The target is LptB, the ATP-binding protein of the lipopolysaccharide export system, from Pseudomonadota.

Target sequence: MLRVHELTRRFGRLTALDAVSFEVAEATIHGLIGPNGSGKTTFFNLATGFLAPNGGRVFWEGGDITGLPPHAISRLGIARTFQNTSNFANLTLRENLVMAARNRVRTGALARMLHLRPARDEEAEHGRIAEAILERFGMAGLADTVAADLPGGTQKILGVAIALATAPRLLMLDEPLAGLNPAEKVQLMEILRGIREEGLTLLLIEHDMKAIMQACDRITVLSYGTLLAEGTPAEISRDPATIKAYLGTEAA

Starting minibinder: MPSKYEQAYYIFQQANVPEDDEDYYEEIKETLRKYFLELGLSEEKFEKFYKAYKKGKLAKFLKQ

The predicted pose of the binder on its target:
């Protein structure tokens, strides 16, 4: 689905990513992990078009998307969770989801996943999408609550719901489990697995190795801007190079 | 159809400025500026919109 070939990004003399290559398979939860400063966020900014690479290519379903602007990448169905929860906190849950639905990619995949019938009135359709997503996330009773009145963990889960309402084909998540209590982590992991089983592809950044072991099907490990390892959660948990890279940053 | 401000809102909200933002700030801001102007919105409105985005108050523009 997404393929990255020798992707390179420099900032002056610093090489943030150095010839990184990997693939994200369709209908999987793919983890991108590594210590702070490993290049994970730089990769997300490159893949979503907010930064341009110095070298390498990004391919989407076999087509070269390298250097496309963010709105063009968004129209391909590549969506990223909102980076600042305060920007959606002033709206109700319903308002947030109706807006997201209004901005969705119109492939019909979201309506099929939610088992929605076609509607003639677009605003009525946006409302039904919002209600169906709230139901799926267990938040239907909170629809008219202002998001700021929710606990921080619940606001983060709403951020995932907002991104889903845009009908993505690839959902990119920035540390979605970070800061959640154990019950919230279980809730979110169940939602993500259900979304994956409906055929959605997920790519997530995580710092916490334990969290990623529970959520992902495959893992790519970055260290100092280079690919360090790839594999299943089990393989990565036993990988000496990966363990060493995390000890080098966490032992300090 | 979403309004021009709503379209900008959805793109701006996905932008991430890393903790060492000196290396990224101007490039990401220029990418956002280019899109905002391509939507037909003014440079003056961009500065206000971007400031609101940075402060987490962007939803106010959607209701105005």
């Amino acid at each position: 689905m997404l393929r990255v070939h020798e992707l390179t990004r420099r900032f002056g003399r610093l090489t943030a990513l150095d010839a990184v290559s990997f693939e994200v398979a369709e209908a999987t939860i793919h983890g991108l992990i590594g210590p702070n400063g490993s290049g994970k966020t730089t990769f997300f900014n490159l893949a979503t078009g907010f930064l341009a690479p110095n070298g390498g290519r990004v391919f989407w379903e076999g087509g070269d998307i390298t250097g496309l602007p963010p709105h063009a990448i968004s129209r391909l169905g590549i969506a990223r969770t909102f980076q600042n929860t305060s920007n959606f906190a002033n709206l109700t849950l319903r308002e947030n989801l109706v807006m997201a639905a209004r901005n969705r990619v119109r492939t019909g995949a979201l309506a099929r996943m939610l088992h929605l019938r076609p509607a003639r009135d677009e605003e009525a359709e946006h409302g039904r999408i919002a209600e169906a997503i709230l139901e799926r996330f267990g938040m239907a009773g909170l629809a008219d609550t202002v998001a700021a009145d929710l606990p921080g963990g619940t606001q983060k889960i709403l951020g995932v719901a907002i991104a889903l309402a845009t009908a993505p084909r690839l959902l990119m998540l920035d540390e979605p489990l970070a800061g959640l209590n154990p019950a919230e982590k279980v809730q979110l992991m169940e939602i993500l697995r259900g979304i994956r089983e409906e055929g959605l592809t997920l790519l997530l950044i995580e710092h916490d190795m334990k969290a990623i072991m529970q959520a992902c099907d495959r893992i790519t490990v970055l260290s100092y801007g280079t690919l360090l390892a790839e594999g299943t959660p089990a393989e990565i948990s036993r990988d000496p190079a990966t363990i060493k890279a995390y000890l080098g940053t966490e032992a300090a | 159809m979403p309004s021009k401000y709503e379209q900008a809102y959805y793109i701006f909200q996905q932008a991430n400025v890393p903790e060492d933002d000196e290396d990224y700030y101007e490039e990401i801001k220029e990418t956002l500026r280019k899109y905002f102007l391509e939507l037909g919105l003014s440079e003056e409105k961009f500065e206000k919109f971007y400031k609101a985005y940075k402060k987490g108050k962007l939803a106010k523009f959607l209701k105005q």

All structures here are computer models, and the effects on binding are predicted from them rather than measured.

The first mutant carries Q13→I and D23→L. Binder Q13 lies against target F82 and N87, hydrogen-bonding to N87 and, backbone to backbone, to Q83; binder D23 only grazes target F11. The modelled interaction is essentially unchanged, so the starting design stays. I13 keeps the packing without either hydrogen bond, suggesting those bonds are dispensable, and L23 has no lasting contact.

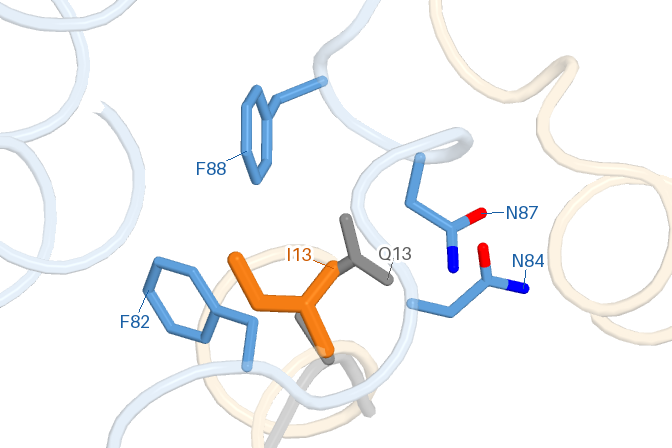
Q13→I beside target F82, N84, N87 and F88, with the old side chain gray, the new one orange and the target's residues blue. These views use one predicted model apiece and draw its polar contacts as dashes; a bond that most other predictions lack is treated as absent in the text.

Next come D23→E and Y24→E in the binder's second helix, where D23 skims target F11 and Y24 rests on target F11 and L51. This mutant outperforms the start in silico and becomes the best design so far. E23 settles against F11 and hydrogen-bonds to the backbone of target G12, while E24 keeps the tyrosine's partners and bonds to target N45. Either new bond could explain the gain.

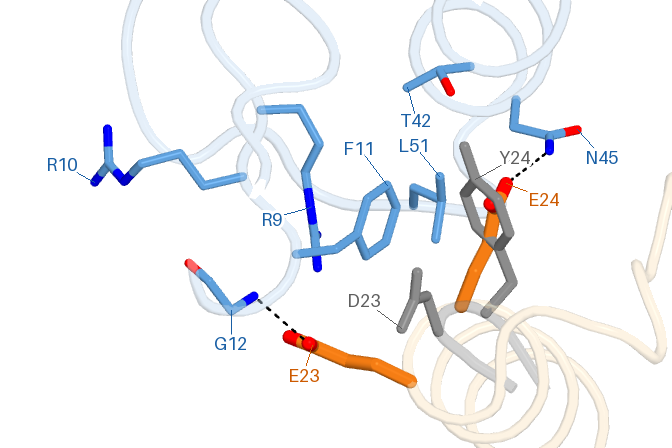
Y24→E and D23→E near target R9, F11, G12, N45 and L51.

E27→F is paired with K63→W. Binder E27 forms a salt bridge with target R9, touches L51 and hydrogen-bonds to the A52 backbone; binder K63 touches target L91 and pairs with E95. The modelled interaction gets weaker, and both edits are dropped. Each ring keeps its leucine contact, but packing apparently cannot replace the lost salt bridges and hydrogen bond.

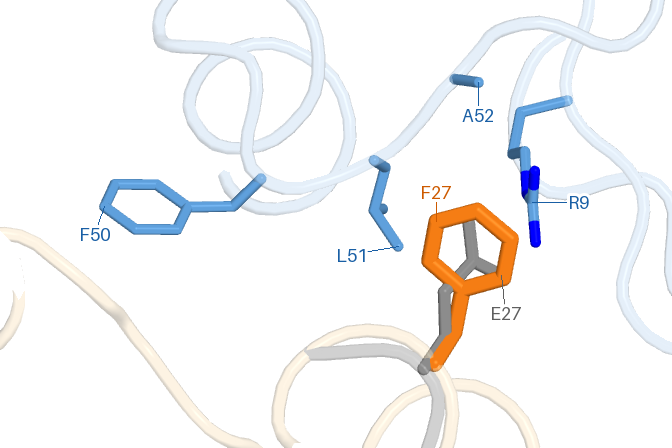
E27→F with target R9, F50, L51 and A52.

Another mutant combines E27→R, at the partner of target R9, with L58→F, whose leucine touches target N87 and bonds to it through the backbone. It underperforms the best design so far by a wide margin in silico and is discarded. The binder cannot be placed reliably, so its contacts are unknown, although repulsion between the new arginine and R9 is plausible.

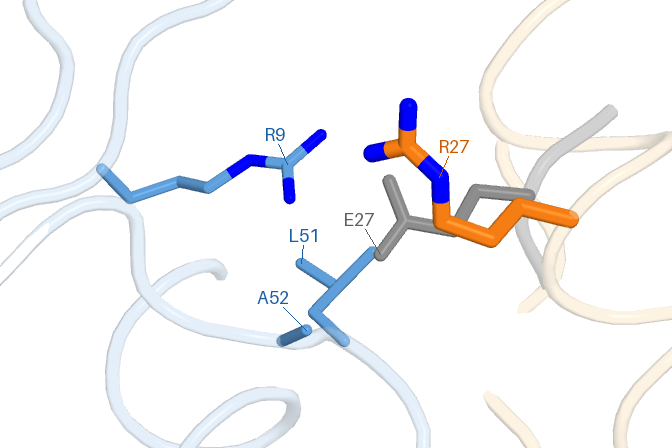
E27→R with target R9, L51 and A52.

P2→E alters a proline lying against target R102 and N103, while E27→Y replaces the glutamate facing target R9. The result is a weaker modelled interaction, and neither edit is kept. E2 finds no stable partner. Y27 meets target F50 and L51 but lacks the bonds to R9 and A52, so losses at either site may matter.

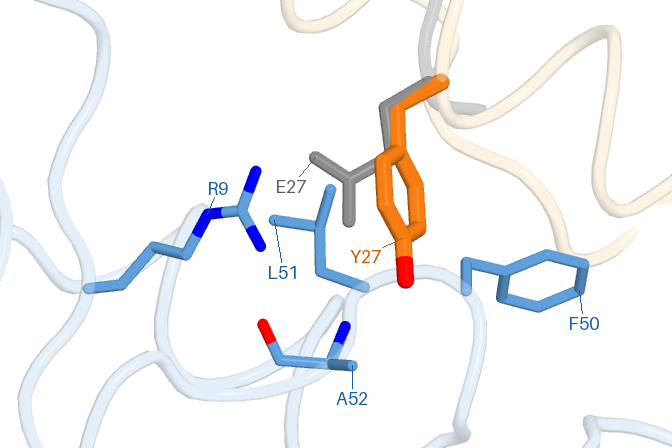
E27→Y beside target R9, F50, L51 and A52.

Q13→N and I28→V shorten two binder side chains, the first against target F82 and N87, the second against target F50 and L51. In silico the mutant is about level with the best design so far, which stays. Both smaller residues preserve their predecessors' contacts, probably explaining the tolerance.

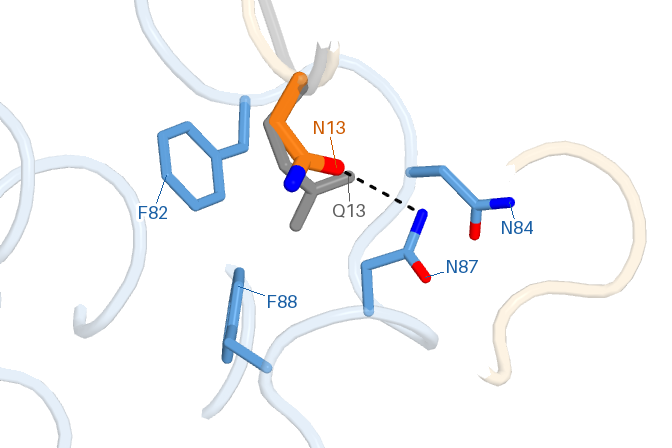
Q13→N among target F82, N84, N87 and F88.

Q13→W, beside target F82 and N87, comes with T31→I, whose threonine touches target P70 and hydrogen-bonds to the F50 backbone. The modelled interaction gets much weaker, and the pair is rejected. W13 reaches target T81, F88, I162 and A163, but both edited positions lose their hydrogen bonds. The indole also touches F82 while binder Y9, Y10 and Q14 lose it, which suggests crowding.

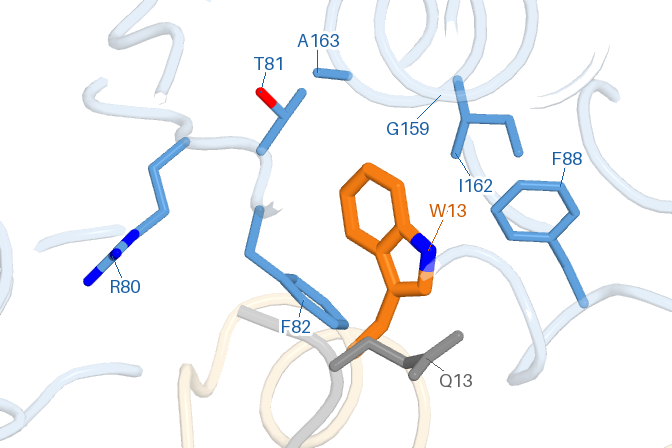
Q13→W with target T81, F82, F88, I162 and A163.

The next edits are D21→N, in a binder loop that brushes target F11, and Y53→F, whose backbone bonds to target N87. Together they make the modelled interaction stronger, and both are carried forward. N21 now rests on F11, and F53 keeps the backbone bond. Removing a charge near the binder's acidic E23 and E24 may help the loop settle, though neither edit is tested alone.

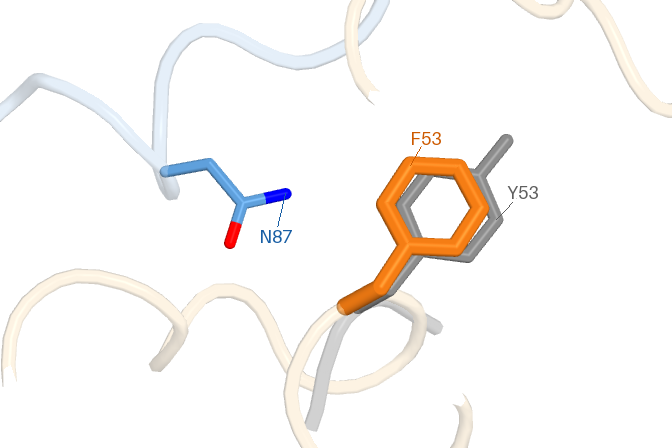
Y53→F beside target N87.

Q13→G removes the side chain lying on target F82 and N87, and K54→L replaces a lysine with no persistent target contact. Little changes in the modelled interaction, and the edits are not adopted. G13 retains the backbone bond to target Q83, and L54 just reaches target N84. Side-chain packing at position 13 appears to be optional.

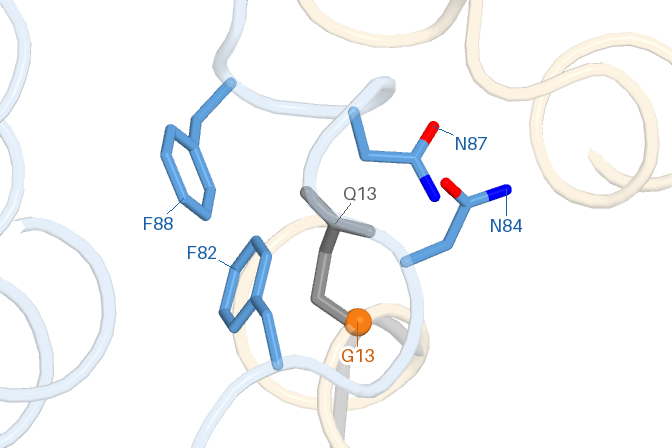
Q13→G near target F82, N84, N87 and F88.

E38→R and G56→Y alter binder residues that only skirt the target, at H71 and at S86, N87 and N90 respectively. The mutant roughly ties the best design so far in silico and is set aside. R38 hydrogen-bonds to H71 and Y56 lies against target N84 and N87. However, binder F53, K57 and L58 lose their backbone bonds to N87, so gains and losses may cancel.

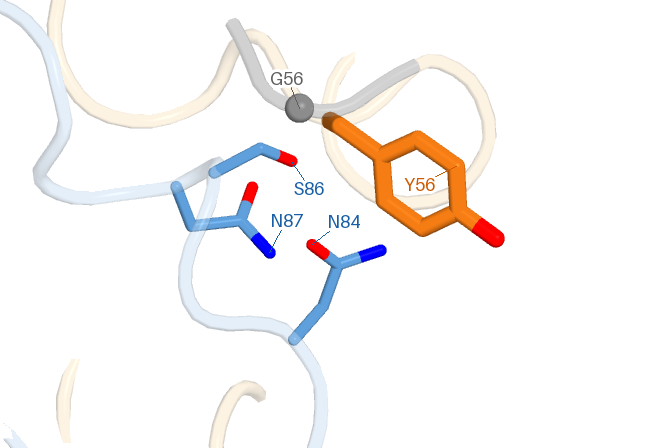
G56→Y with target N84, S86 and N87.

Q13→Y, next to target F82 and N87, is combined with L62→Y, whose leucine sits on target M99. This mutant underperforms in silico and is dropped. Y62 adds a contact with target L91, but Y13 keeps only F82, which binder Q14 no longer touches. As with tryptophan, a ring at position 13 may displace its neighbours.

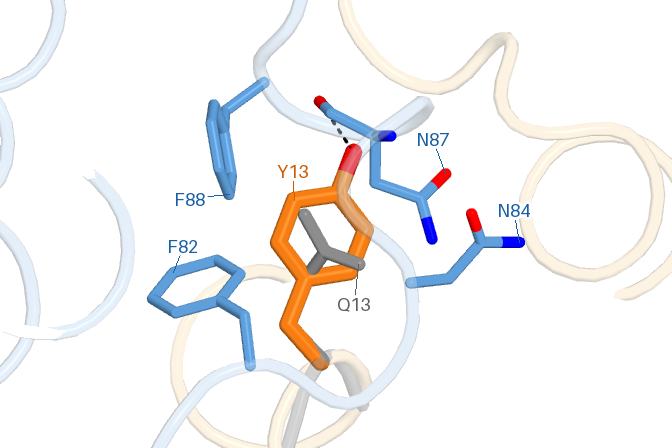
Q13→Y beside target F82, N84, N87 and F88.

Q13→F replaces the same glutamine, together with K54→H at a position free of regular target contact. A much weaker modelled interaction follows, and neither edit is retained. H54 stays unengaged, while F13 gains target F88 but has no hydrogen bond to target N87. Binder Y9, F53 and K57 also lose their bonds to N87, suggesting that the ring disturbs this polar cluster.

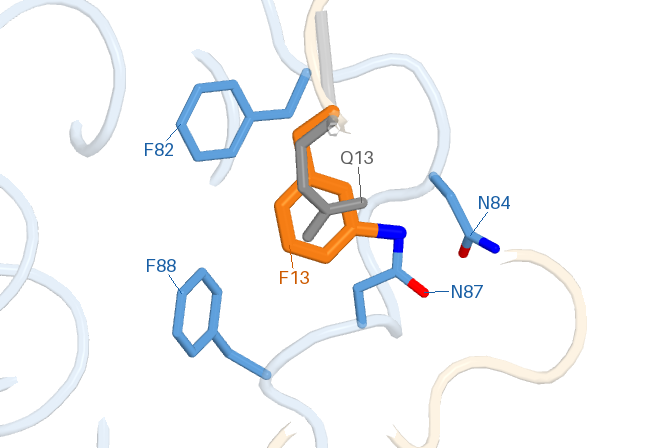
Q13→F among target F82, N84, N87 and F88.

Q13→F returns with G56→D, whose glycine lightly brushes target S86, N87 and N90. The pair underperforms the best design so far in silico and is discarded. F13 adds target N84 and F88, and D56 meets S86, but binder Y9 and F53 again lose their N87 bonds, and binder E6 its bond to target N103. The shared phenylalanine is the likeliest cause of both setbacks.

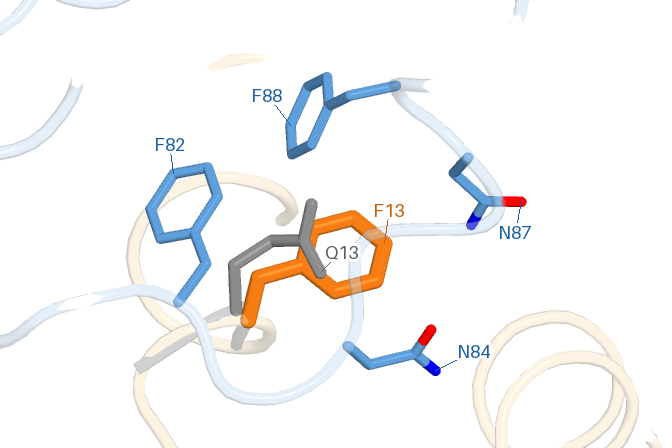
Q13→F with target F82, N84, N87 and F88.

E23→K and E27→I replace two binder glutamates, the first contacting target F11 and G12, the second target R9, L51 and A52. The modelled interaction gets weaker, so the glutamates stay. K23 still touches F11 and I27 lies on F11 and L51, but the salt bridge and the bonds to the target backbone vanish. The patch around R9 seems to prefer acidic partners.

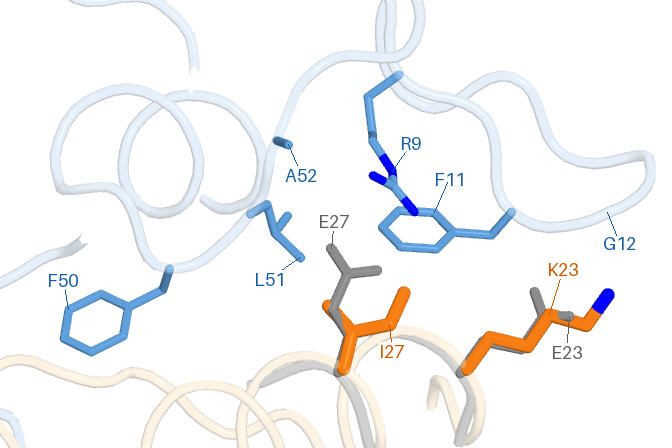
E27→I and E23→K near target R9, F11, G12, L51 and A52.

N16→E accompanies Y35→H. Binder N16 touches target T41 and hydrogen-bonds to Q83 and N45; binder Y35 leans on target H71. In silico the mutant underperforms, and it is not kept. H35 still meets H71. E16 gains a salt bridge with target R80 but loses Q83 and approaches target D174, whose like charge may outweigh that gain.

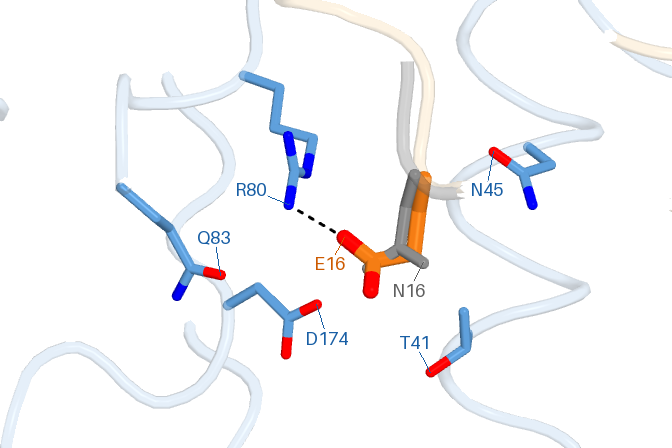
N16→E with target T41, N45, R80, Q83 and D174.

Q13→N, at the contact with target F82, Q83 and N87, is now joined by A59→S, whose alanine touches target L91. The modelled interaction gets stronger, and both edits are kept. N13 and S59 have the same partners as before, so the contacts do not explain the gain. Q13→N was neutral alongside I28→V, which hints at a role for the serine, but that mutant also differed elsewhere.

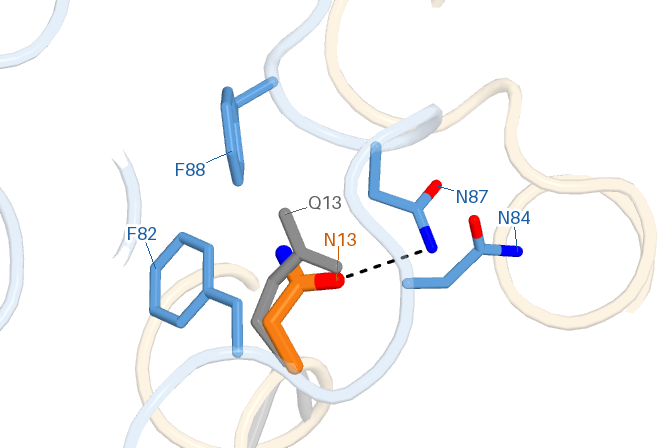
Q13→N beside target F82, N84, N87 and F88.

This mutant is the best design overall and far outperforms the start in silico. It carries Q13→N, D21→N, D23→E, Y24→E, Y53→F and A59→S.

Final sequence: MPSKYEQAYYIFNQANVPEDNEEEYEEIKETLRKYFLELGLSEEKFEKFYKAFKKGKLSKFLKQ

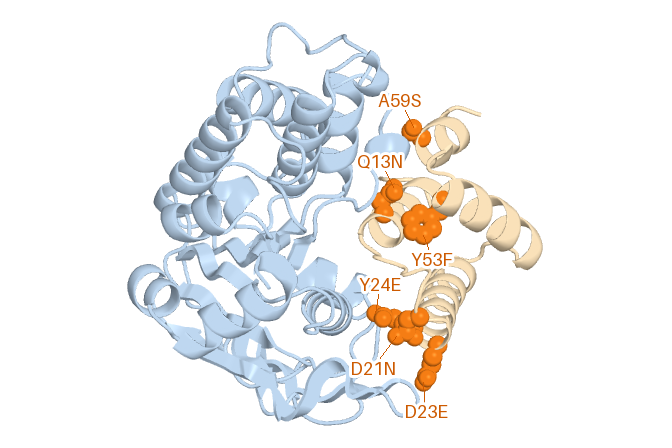
The whole final complex, with the target pale blue, the binder pale orange and the side chains that differ from the start as orange spheres.

The predictions favor a binder that covers two nonpolar target patches: F82 and M99 with binder Y9 and Y10, and the F50 region with binder I11, I28 and L32. Binder E6 pairs with target R102, and binder Q14 and T31 bond to the target backbone. Of these positions only 28 is varied, and it tolerates valine.

Around target R9, F11 and N45, the models prefer glutamates at binder positions 23, 24 and 27; every mutant with an aromatic, aliphatic or basic residue at 27 fares worse. Binder position 13 suits a modest side chain such as asparagine, with aromatic rings best avoided and the bonds to target N87 preserved. The predictions also favor a neutral amide over an acid at binder position 16, near target D174, and the best design has asparagine at 21, phenylalanine at 53 and serine at 59. Because all edits come in pairs, each single-position preference remains an inference.